# Designing a minibinder against a Variovorax DUF2147 protein

The target is a DUF2147 domain-containing protein from Variovorax.

Target sequence: MRRRLLLLAPALGLAAGAALAQPACPANGRELPAGALYGNWEARIEGVPGIARVRLARHPDYEGVRGTLTRESGVKPPTVAQLAGDIDDEGLLSLDESMDGRAISGNWLGELQPGSCGREFRGTWRNASDDSTHPFVLNKTGSWQ

Starting binder sequence: NQFLYRRWYRPIRRAYLAGDLAEARLLTRRYIARARGEDVPDDAVSDEEVERAFREFVRLVEEDEAAKQ

Predicted complex (target, then binder):
Amino acid sequence: MRRRLLLLAPALGLAAGAALAQPACPANGRELPAGALYGNWEARIEGVPGIARVRLARHPDYEGVRGTLTRESGVKPPTVAQLAGDIDDEGLLSLDESMDGRAISGNWLGELQPGSCGREFRGTWRNASDDSTHPFVLNKTGSWQ
Amino acid sequence: NQFLYRRWYRPIRRAYLAGDLAEARLLTRRYIARARGEDVPDDAVSDEEVERAFREFVRLVEEDEAAKQ
Repeated sequence: MRRRLLLLAPALGLAAGAALAQPACPANGRELPAGALYGNWEARIEGVPGIARVRLARHPDYEGVRGTLTRESGVKPPTVAQLAGDIDDEGLLSLDESMDGRAISGNWLGELQPGSCGREFRGTWRNASDDSTHPFVLNKTGSWQ
Repeated sequence: NQFLYRRWYRPIRRAYLAGDLAEARLLTRRYIARARGEDVPDDAVSDEEVERAFREFVRLVEEDEAAKQ
């Protein structure tokens, strides 16, 4: 009957400090400031052809993000969906997707990748039309002004 | 409007469970305004409408919390 309260072992912090002149990268989504989500991202969804472009900005009315999802297949005209979401209490990126701003067309649930410095999420995209789920990778693109 | 409601439920629930009832009511007012239209100002929503919607959000939050036992 032994519960170890894990005192933060400082060894990881020392290694990070030796490699970089800037602050240590967030270890998970709980450590990620909301502003780190803002900007452009590229999503690749396993089993879904084409590239998805995600743009996120601060939600004006509550703590969270809103934005757009543009899907480009190269064969059909691009589609644009609305996105809204946040980092949940478990540190997961949770985005709801809607083609018309009323019905949910999909859900994204992603985990911040350690060592990515807030720039990569991986998780599951759910297609609301048939409840299928697909792994995704979401990567922040470029730097912004 | 399933998309709008789903995204507003979480911040309202979060404020309510934290005991910040003023914030929960403020967010409820904003939700009603946005449900009416993109440019509807918050003060177009009456206090009576806010209280009615707030009571519904509280009921739903309490149901969800009870189900998690």

All structures and binding effects described here are computed predictions, not laboratory measurements.

## The start of helix 1 and the binder's arginines

The Phe3Gln mutant is predicted to lose affinity relative to the starting design, our initial running best. In binder helix 1, Phe3 nestles among target Gln82, Leu83, Ala84, Asp96, Glu97, Ser98, Gly101, Arg102 and Ile104, its backbone hydrogen-bonded to that of Arg102. The mutant cannot be placed reliably, but glutamine probably covers this strand-and-loop surface less well than a flat, nonpolar ring.

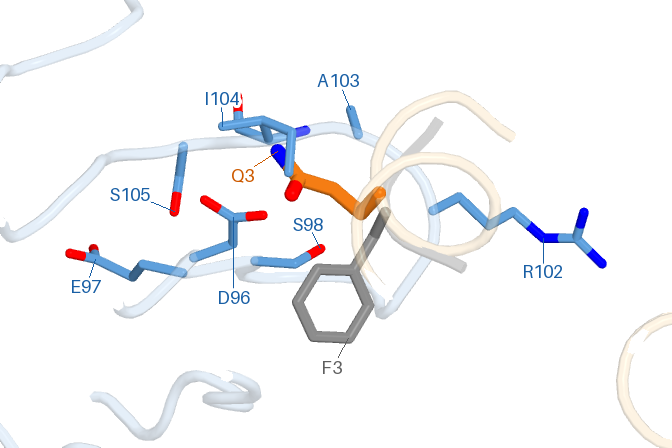
Phe3Gln overlaid on the earlier pose near target Asp96, Arg102 and Ile104, with the old side chain gray, the new one orange and target residues blue. These views use one predicted model apiece and draw its polar contacts as dashes; the description keeps to bonds found in a majority of the models.

With Asn1Glu, Arg6Tyr and Trp8Lys together, predicted binding deteriorates sharply. In the running best, binder Asn1 hydrogen-bonds to the backbone of target Gly101, Arg6 forms a salt bridge with target Asp96, and Trp8 lies against target Asp61 and Tyr62. All of these are put at risk, and with no dependable model of the complex, no single replacement can be blamed.

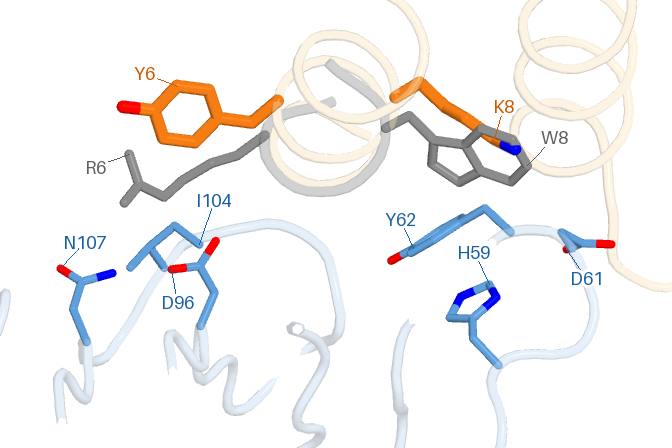
Arg6Tyr and Trp8Lys overlaid on the earlier pose, with target Asp61, Tyr62, Asp96 and Ile104.

Arg7Trp is likely to be detrimental to binding. Binder Arg7 pairs with target Asp86 and Asp96 and donates a hydrogen bond to the backbone of target Ala84. Where the tryptophan settles is uncertain, but a rigid, uncharged indole plausibly fits poorly among these acidic strand residues.

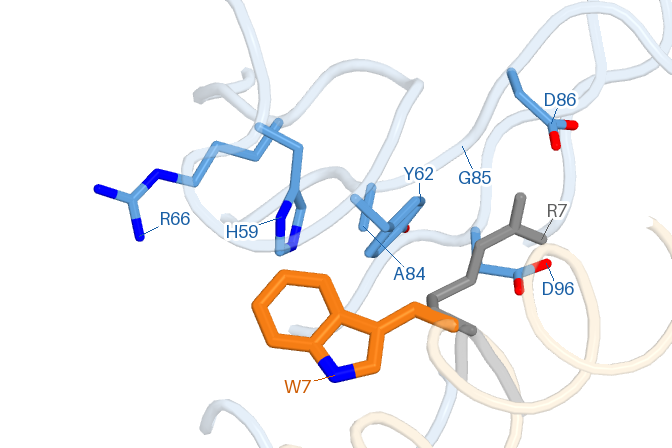
Arg7Trp beside target Tyr62, Ala84, Asp86 and Asp96.

The mutant combining Asn1Phe, Arg10Gln and Arg34His is modelled as a far worse binder than the running best. Besides altering the tip that meets target Gly101 and Arg102, it removes the arginines that bridge to target Asp86 (Arg10, in helix 1) and target Asp61 (Arg34, in helix 2). Lost charge pairing is a reasonable guess, though there is no trustworthy bound structure to check it against.

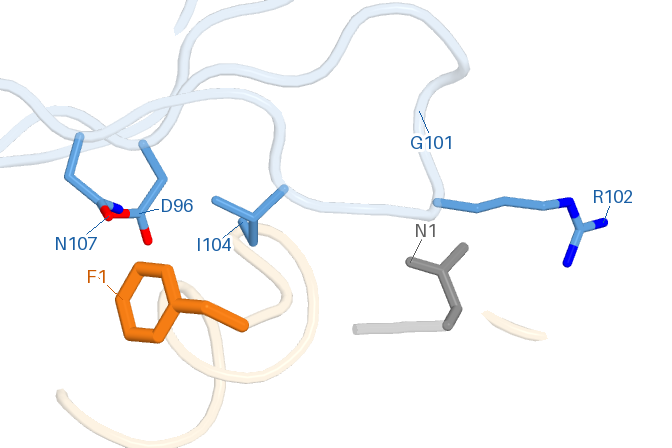
Asn1Phe overlaid on the earlier pose near target Gly101, Arg102 and Ile104.

Taken together, Arg6Asn, Arg7Leu and Arg34Ser appear to disfavor binding in the prediction. The binder gives up the side chains that pair with target Asp96 and Asp61, along with Arg7's link to target Asp86. The new arrangement is unresolved, but this acidic surface presumably misses the positive charge.

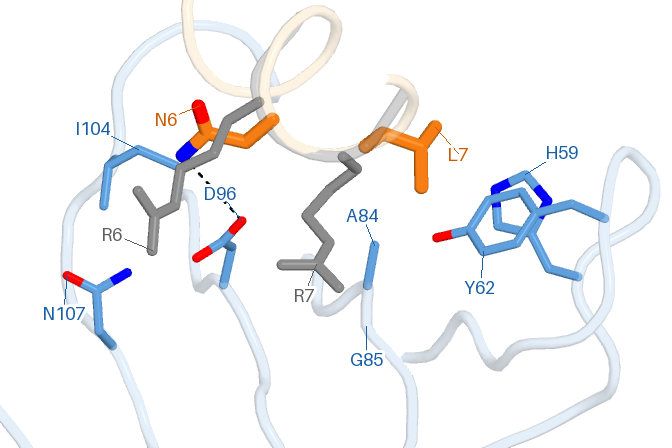
Arg7Leu and Arg6Asn with target Tyr62, Ala84, Asp96 and Ile104.

The Phe3Ser mutant is expected to lose affinity. It too has no reliable placement, but serine is much too short to span the patch from target Ala84 to Ile104. Since the longer glutamine also falls short, the site seems to want nonpolar bulk. The starting design remains the running best.

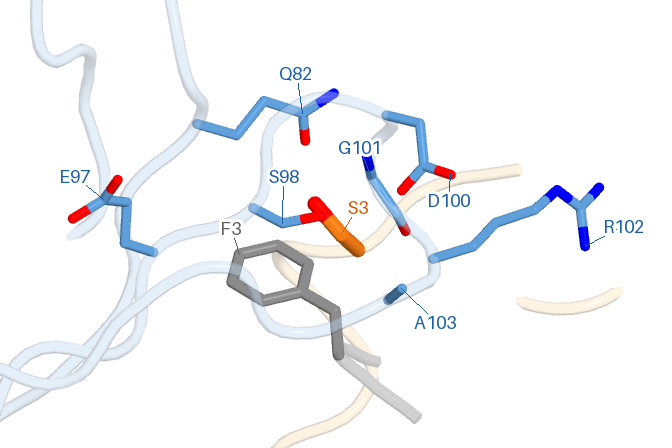
Phe3Ser overlaid on the earlier pose near target Gln82, Ser98, Gly101 and Arg102.

## Around target Asp61, Tyr62 and Asp86

With Trp8Phe, predicted binding improves, and this mutant becomes the running best. The smaller ring still rests on the target loop at Asp61 and Tyr62. Elsewhere, binder Arg7 now reaches target Tyr62, Arg34 lies against target Asp61, and Arg14 gains a salt bridge to target Asp89. Trimming the indole may let both helices seat more closely.

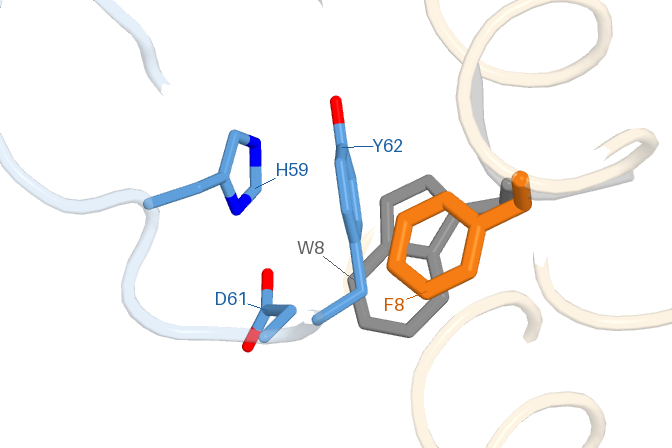
Trp8Phe beside target His59, Asp61 and Tyr62.

Arg10His is predicted to be neutral for binding and is not kept. In the running best, binder Arg10 pairs with target Asp86, touches target Asp88 and hydrogen-bonds to target Ser94, whereas histidine makes no lasting contact. Binder Phe8 also leaves target Tyr62, while Arg14 adds packing against target Asp89. Arg10's polar contacts may earn little more than they cost in displaced water.

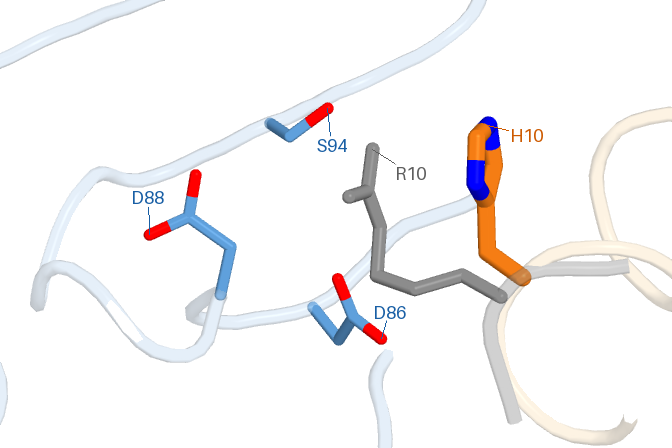
Arg10His with target Asp86, Asp88 and Ser94.

## Helix 2 against the target loop

The Leu27Asp mutant is computed to be a worse binder than the running best. Binder Leu27 leans on the ring of target Tyr62, while aspartate only grazes that residue and its neighbor Asp61. The likely cost is a lost hydrophobic contact, perhaps with repulsion between the carboxylates.

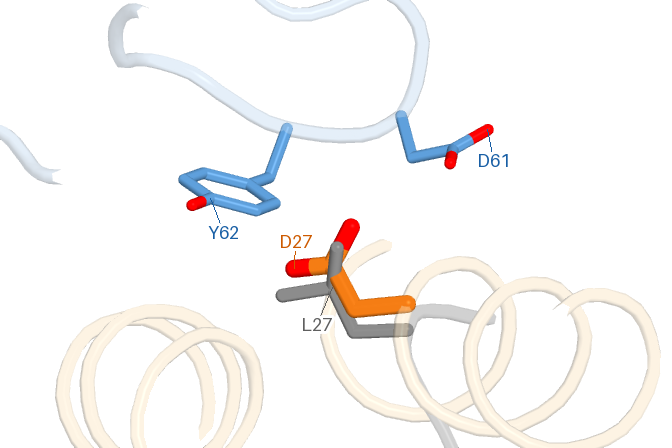
Leu27Asp beside target Asp61 and Tyr62.

On its own, Arg34Thr appears to weaken predicted binding. Binder Arg34 lies along target Asp61 and forms a salt bridge with it, but the short, neutral threonine hardly reaches it. Binder Arg7 also loses its hydrogen bond to target Ala84, and Phe8 its contact with target Tyr62, suggesting that this bridge helps position helix 1 too. Leu27 and Arg34 both stay.

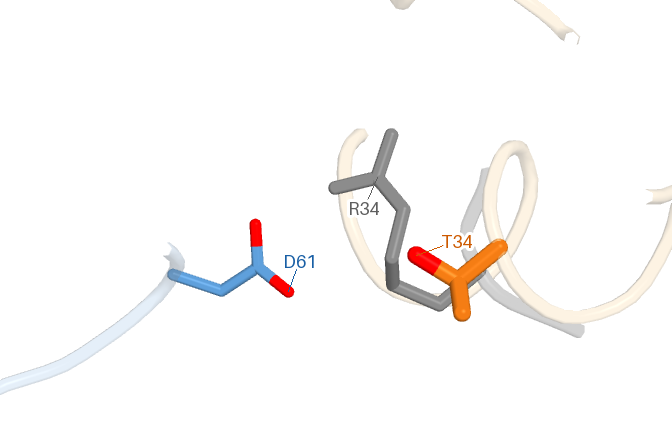
Arg34Thr beside target Asp61.

## Along the binding face of helix 1

The mutant carrying Gln2Glu, Arg7Gln and Pro11Ala is predicted to gain a great deal of affinity, and all three replacements enter the running best. Binder Glu2 keeps the backbone pairing with target Arg102 and the packing against target Ile104, though not the hydrogen bond to the latter. Gln7 gives up the salt bridges to target Asp86 and Asp96, stays against target Tyr62 and Ala84, and hydrogen-bonds to target His59. Ala11 touches target Tyr62 as the proline did.

Removing a mid-helix proline restores a backbone amide and may regularize helix 1, but the replacements arrive together and none can claim the gain. What does follow is that position 7 need not be positively charged in this setting.

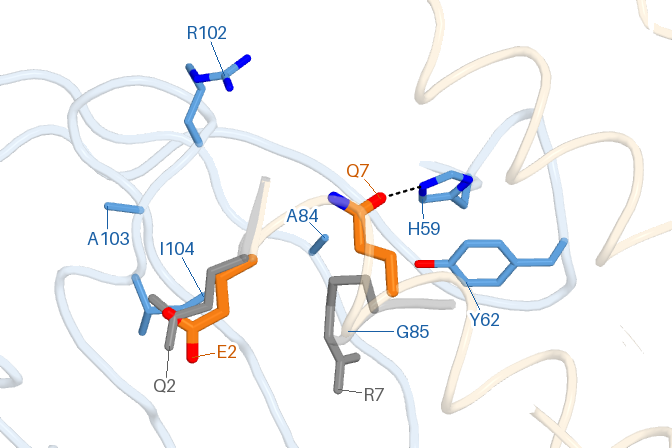
Arg7Gln and Gln2Glu with target His59, Tyr62, Ala84, Arg102 and Ile104.

With Phe8Asn, modelled binding stays essentially unchanged, and Phe8 is retained. By now the binder's ring touches only target Asp61, and asparagine finds no consistent partner. New packing of binder Arg10 against target Tyr62, Gly85 and Ser94 may offset this and the loosening of binder Gln7 and Arg30 from the loop. The earlier gain at position 8 may therefore owe more to removing tryptophan than to adding phenylalanine.

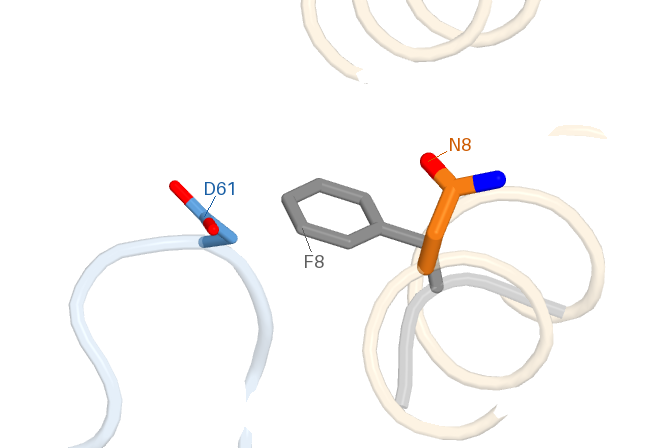
Phe8Asn beside target Asp61.

The combination of Glu2Leu, Arg13Lys and Leu27Phe is expected to be neutral for binding and is not carried forward. Binder Leu2 preserves the backbone hydrogen bond to target Arg102 and the contact with target Ile104, neither of which needs a charge. Lys13 drops arginine's salt bridge to target Asp89. In helix 2, Phe27 rests on target Tyr62, which Leu27 now only brushes. These changes are either small or cancel out.

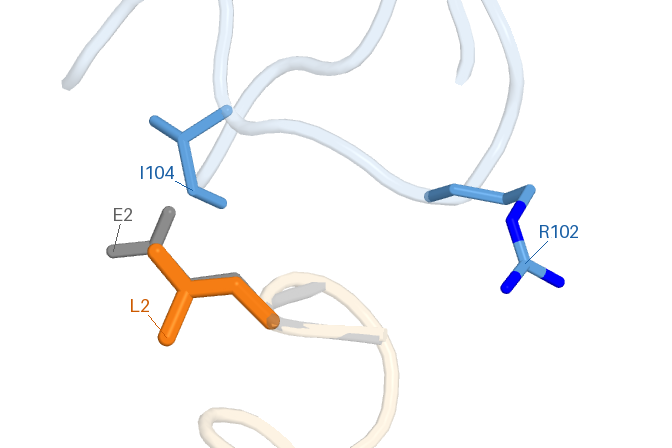
Glu2Leu with target Arg102 and Ile104.

The Phe3Lys, Ala11Gly and Arg13His mutant is modelled as a far worse binder than the running best, with no credible bound arrangement. It puts a charge in place of the binder's well-packed ring, removes the methyl group touching target Tyr62, and takes away the arginine paired with target Asp89. The single replacements at position 3 make lysine a natural suspect, although glycine could also loosen the helix.

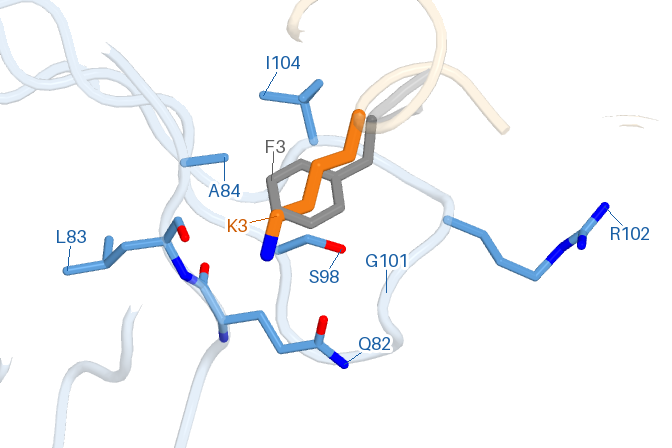
Phe3Lys overlaid on the earlier pose among target Gln82, Leu83, Ala84 and Ile104.

As a set, Arg6Lys, Phe8Ser and Arg10Met appear to disfavor binding in the model, so the running best stands. Binder Lys6 keeps the salt bridge to target Asp96 but loses arginine's packing against target Ile104. Ser8 lets go of target Asp61, and Met10 trades polar bonds to target Asp86 and Ser94 for contact with target Tyr62. Positions 8 and 10 each tolerate a different replacement, which points tentatively to position 6, but the losses could also be cumulative.

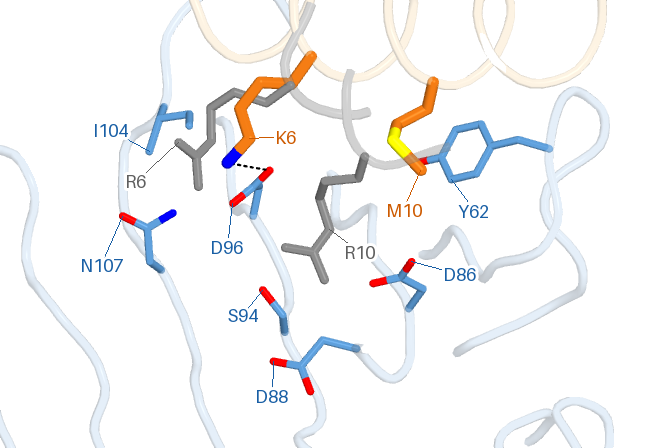
Arg6Lys and Arg10Met with target Tyr62, Asp86, Ser94, Asp96 and Ile104.

The Arg13Lys mutant is predicted to keep about the affinity of the running best and is not adopted. The binder's salt bridge to target Asp89 disappears with nothing in its place, so this pairing with a target loop probably contributes little.

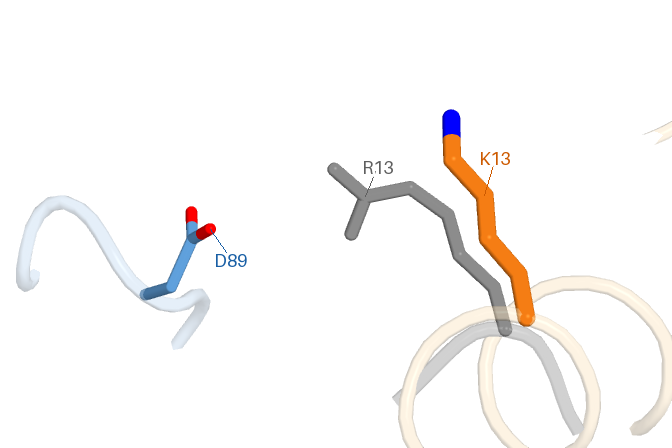
Arg13Lys beside target Asp89.

With Ala11Gln, computed binding improves, and the replacement is kept. Binder Gln11 still lies against target Tyr62, and its amide reaches far enough to hydrogen-bond to target Asp86. One turn away, Gln7 exchanges its hydrogen bond to target His59 for bonds to target Asp96 and the backbone of target Ala84. This polar network on the strands seems to outweigh the contacts that binder Arg13 and Arg14 lose with the target's loops.

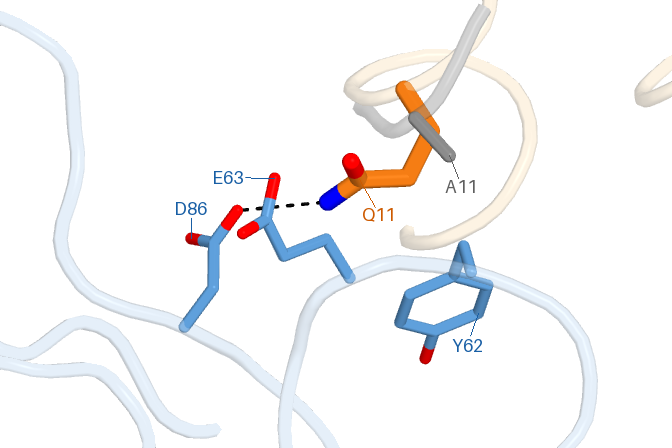
Ala11Gln with target Tyr62, Glu63 and Asp86.

## The whole interface

The best design overall carries Gln2Glu, Arg7Gln, Trp8Phe and Pro11Gln. It is predicted to bind far better than the start, and its interface is modelled with confidence.

Final binder sequence: NEFLYRQFYRQIRRAYLAGDLAEARLLTRRYIARARGEDVPDDAVSDEEVERAFREFVRLVEEDEAAKQ

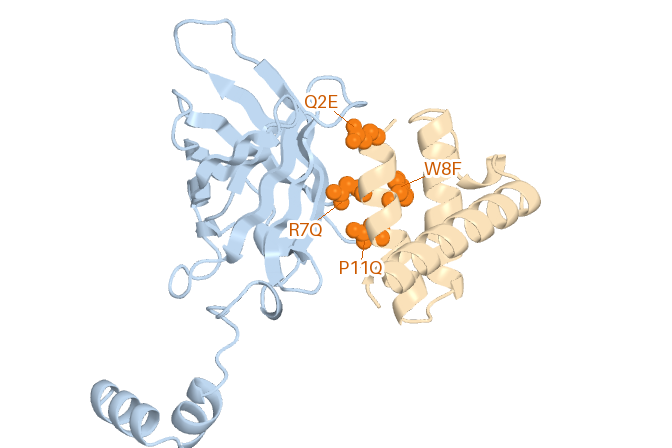
The final complex, with the target pale blue, the binder pale orange and side chains that differ from the start as orange spheres.

The predictions favor a binder anchored by phenylalanine at position 3, set among target Ala84, Ile104 and their neighbors, with the backbone of positions 2 and 3 bonded to that of target Arg102. Along helix 1 they favor glutamine at position 11, which touches target Tyr62 while bonding to target Asp86. Arginine at 6 and glutamine at 7 engage target Asp96, although the case for each rests on combined replacements. On helix 2, the preference is for a hydrophobic residue at 27 facing target Tyr62 and an arginine at 34 to reach target Asp61.

Binder positions 2, 8, 10 and 13 look more forgiving, though phenylalanine is preferred to tryptophan at 8. The predictions argue against polar side chains at 3, tryptophan at 7, an acid at 27, a short neutral residue at 34, and stripping several arginines at once from the face that meets the target's aspartates.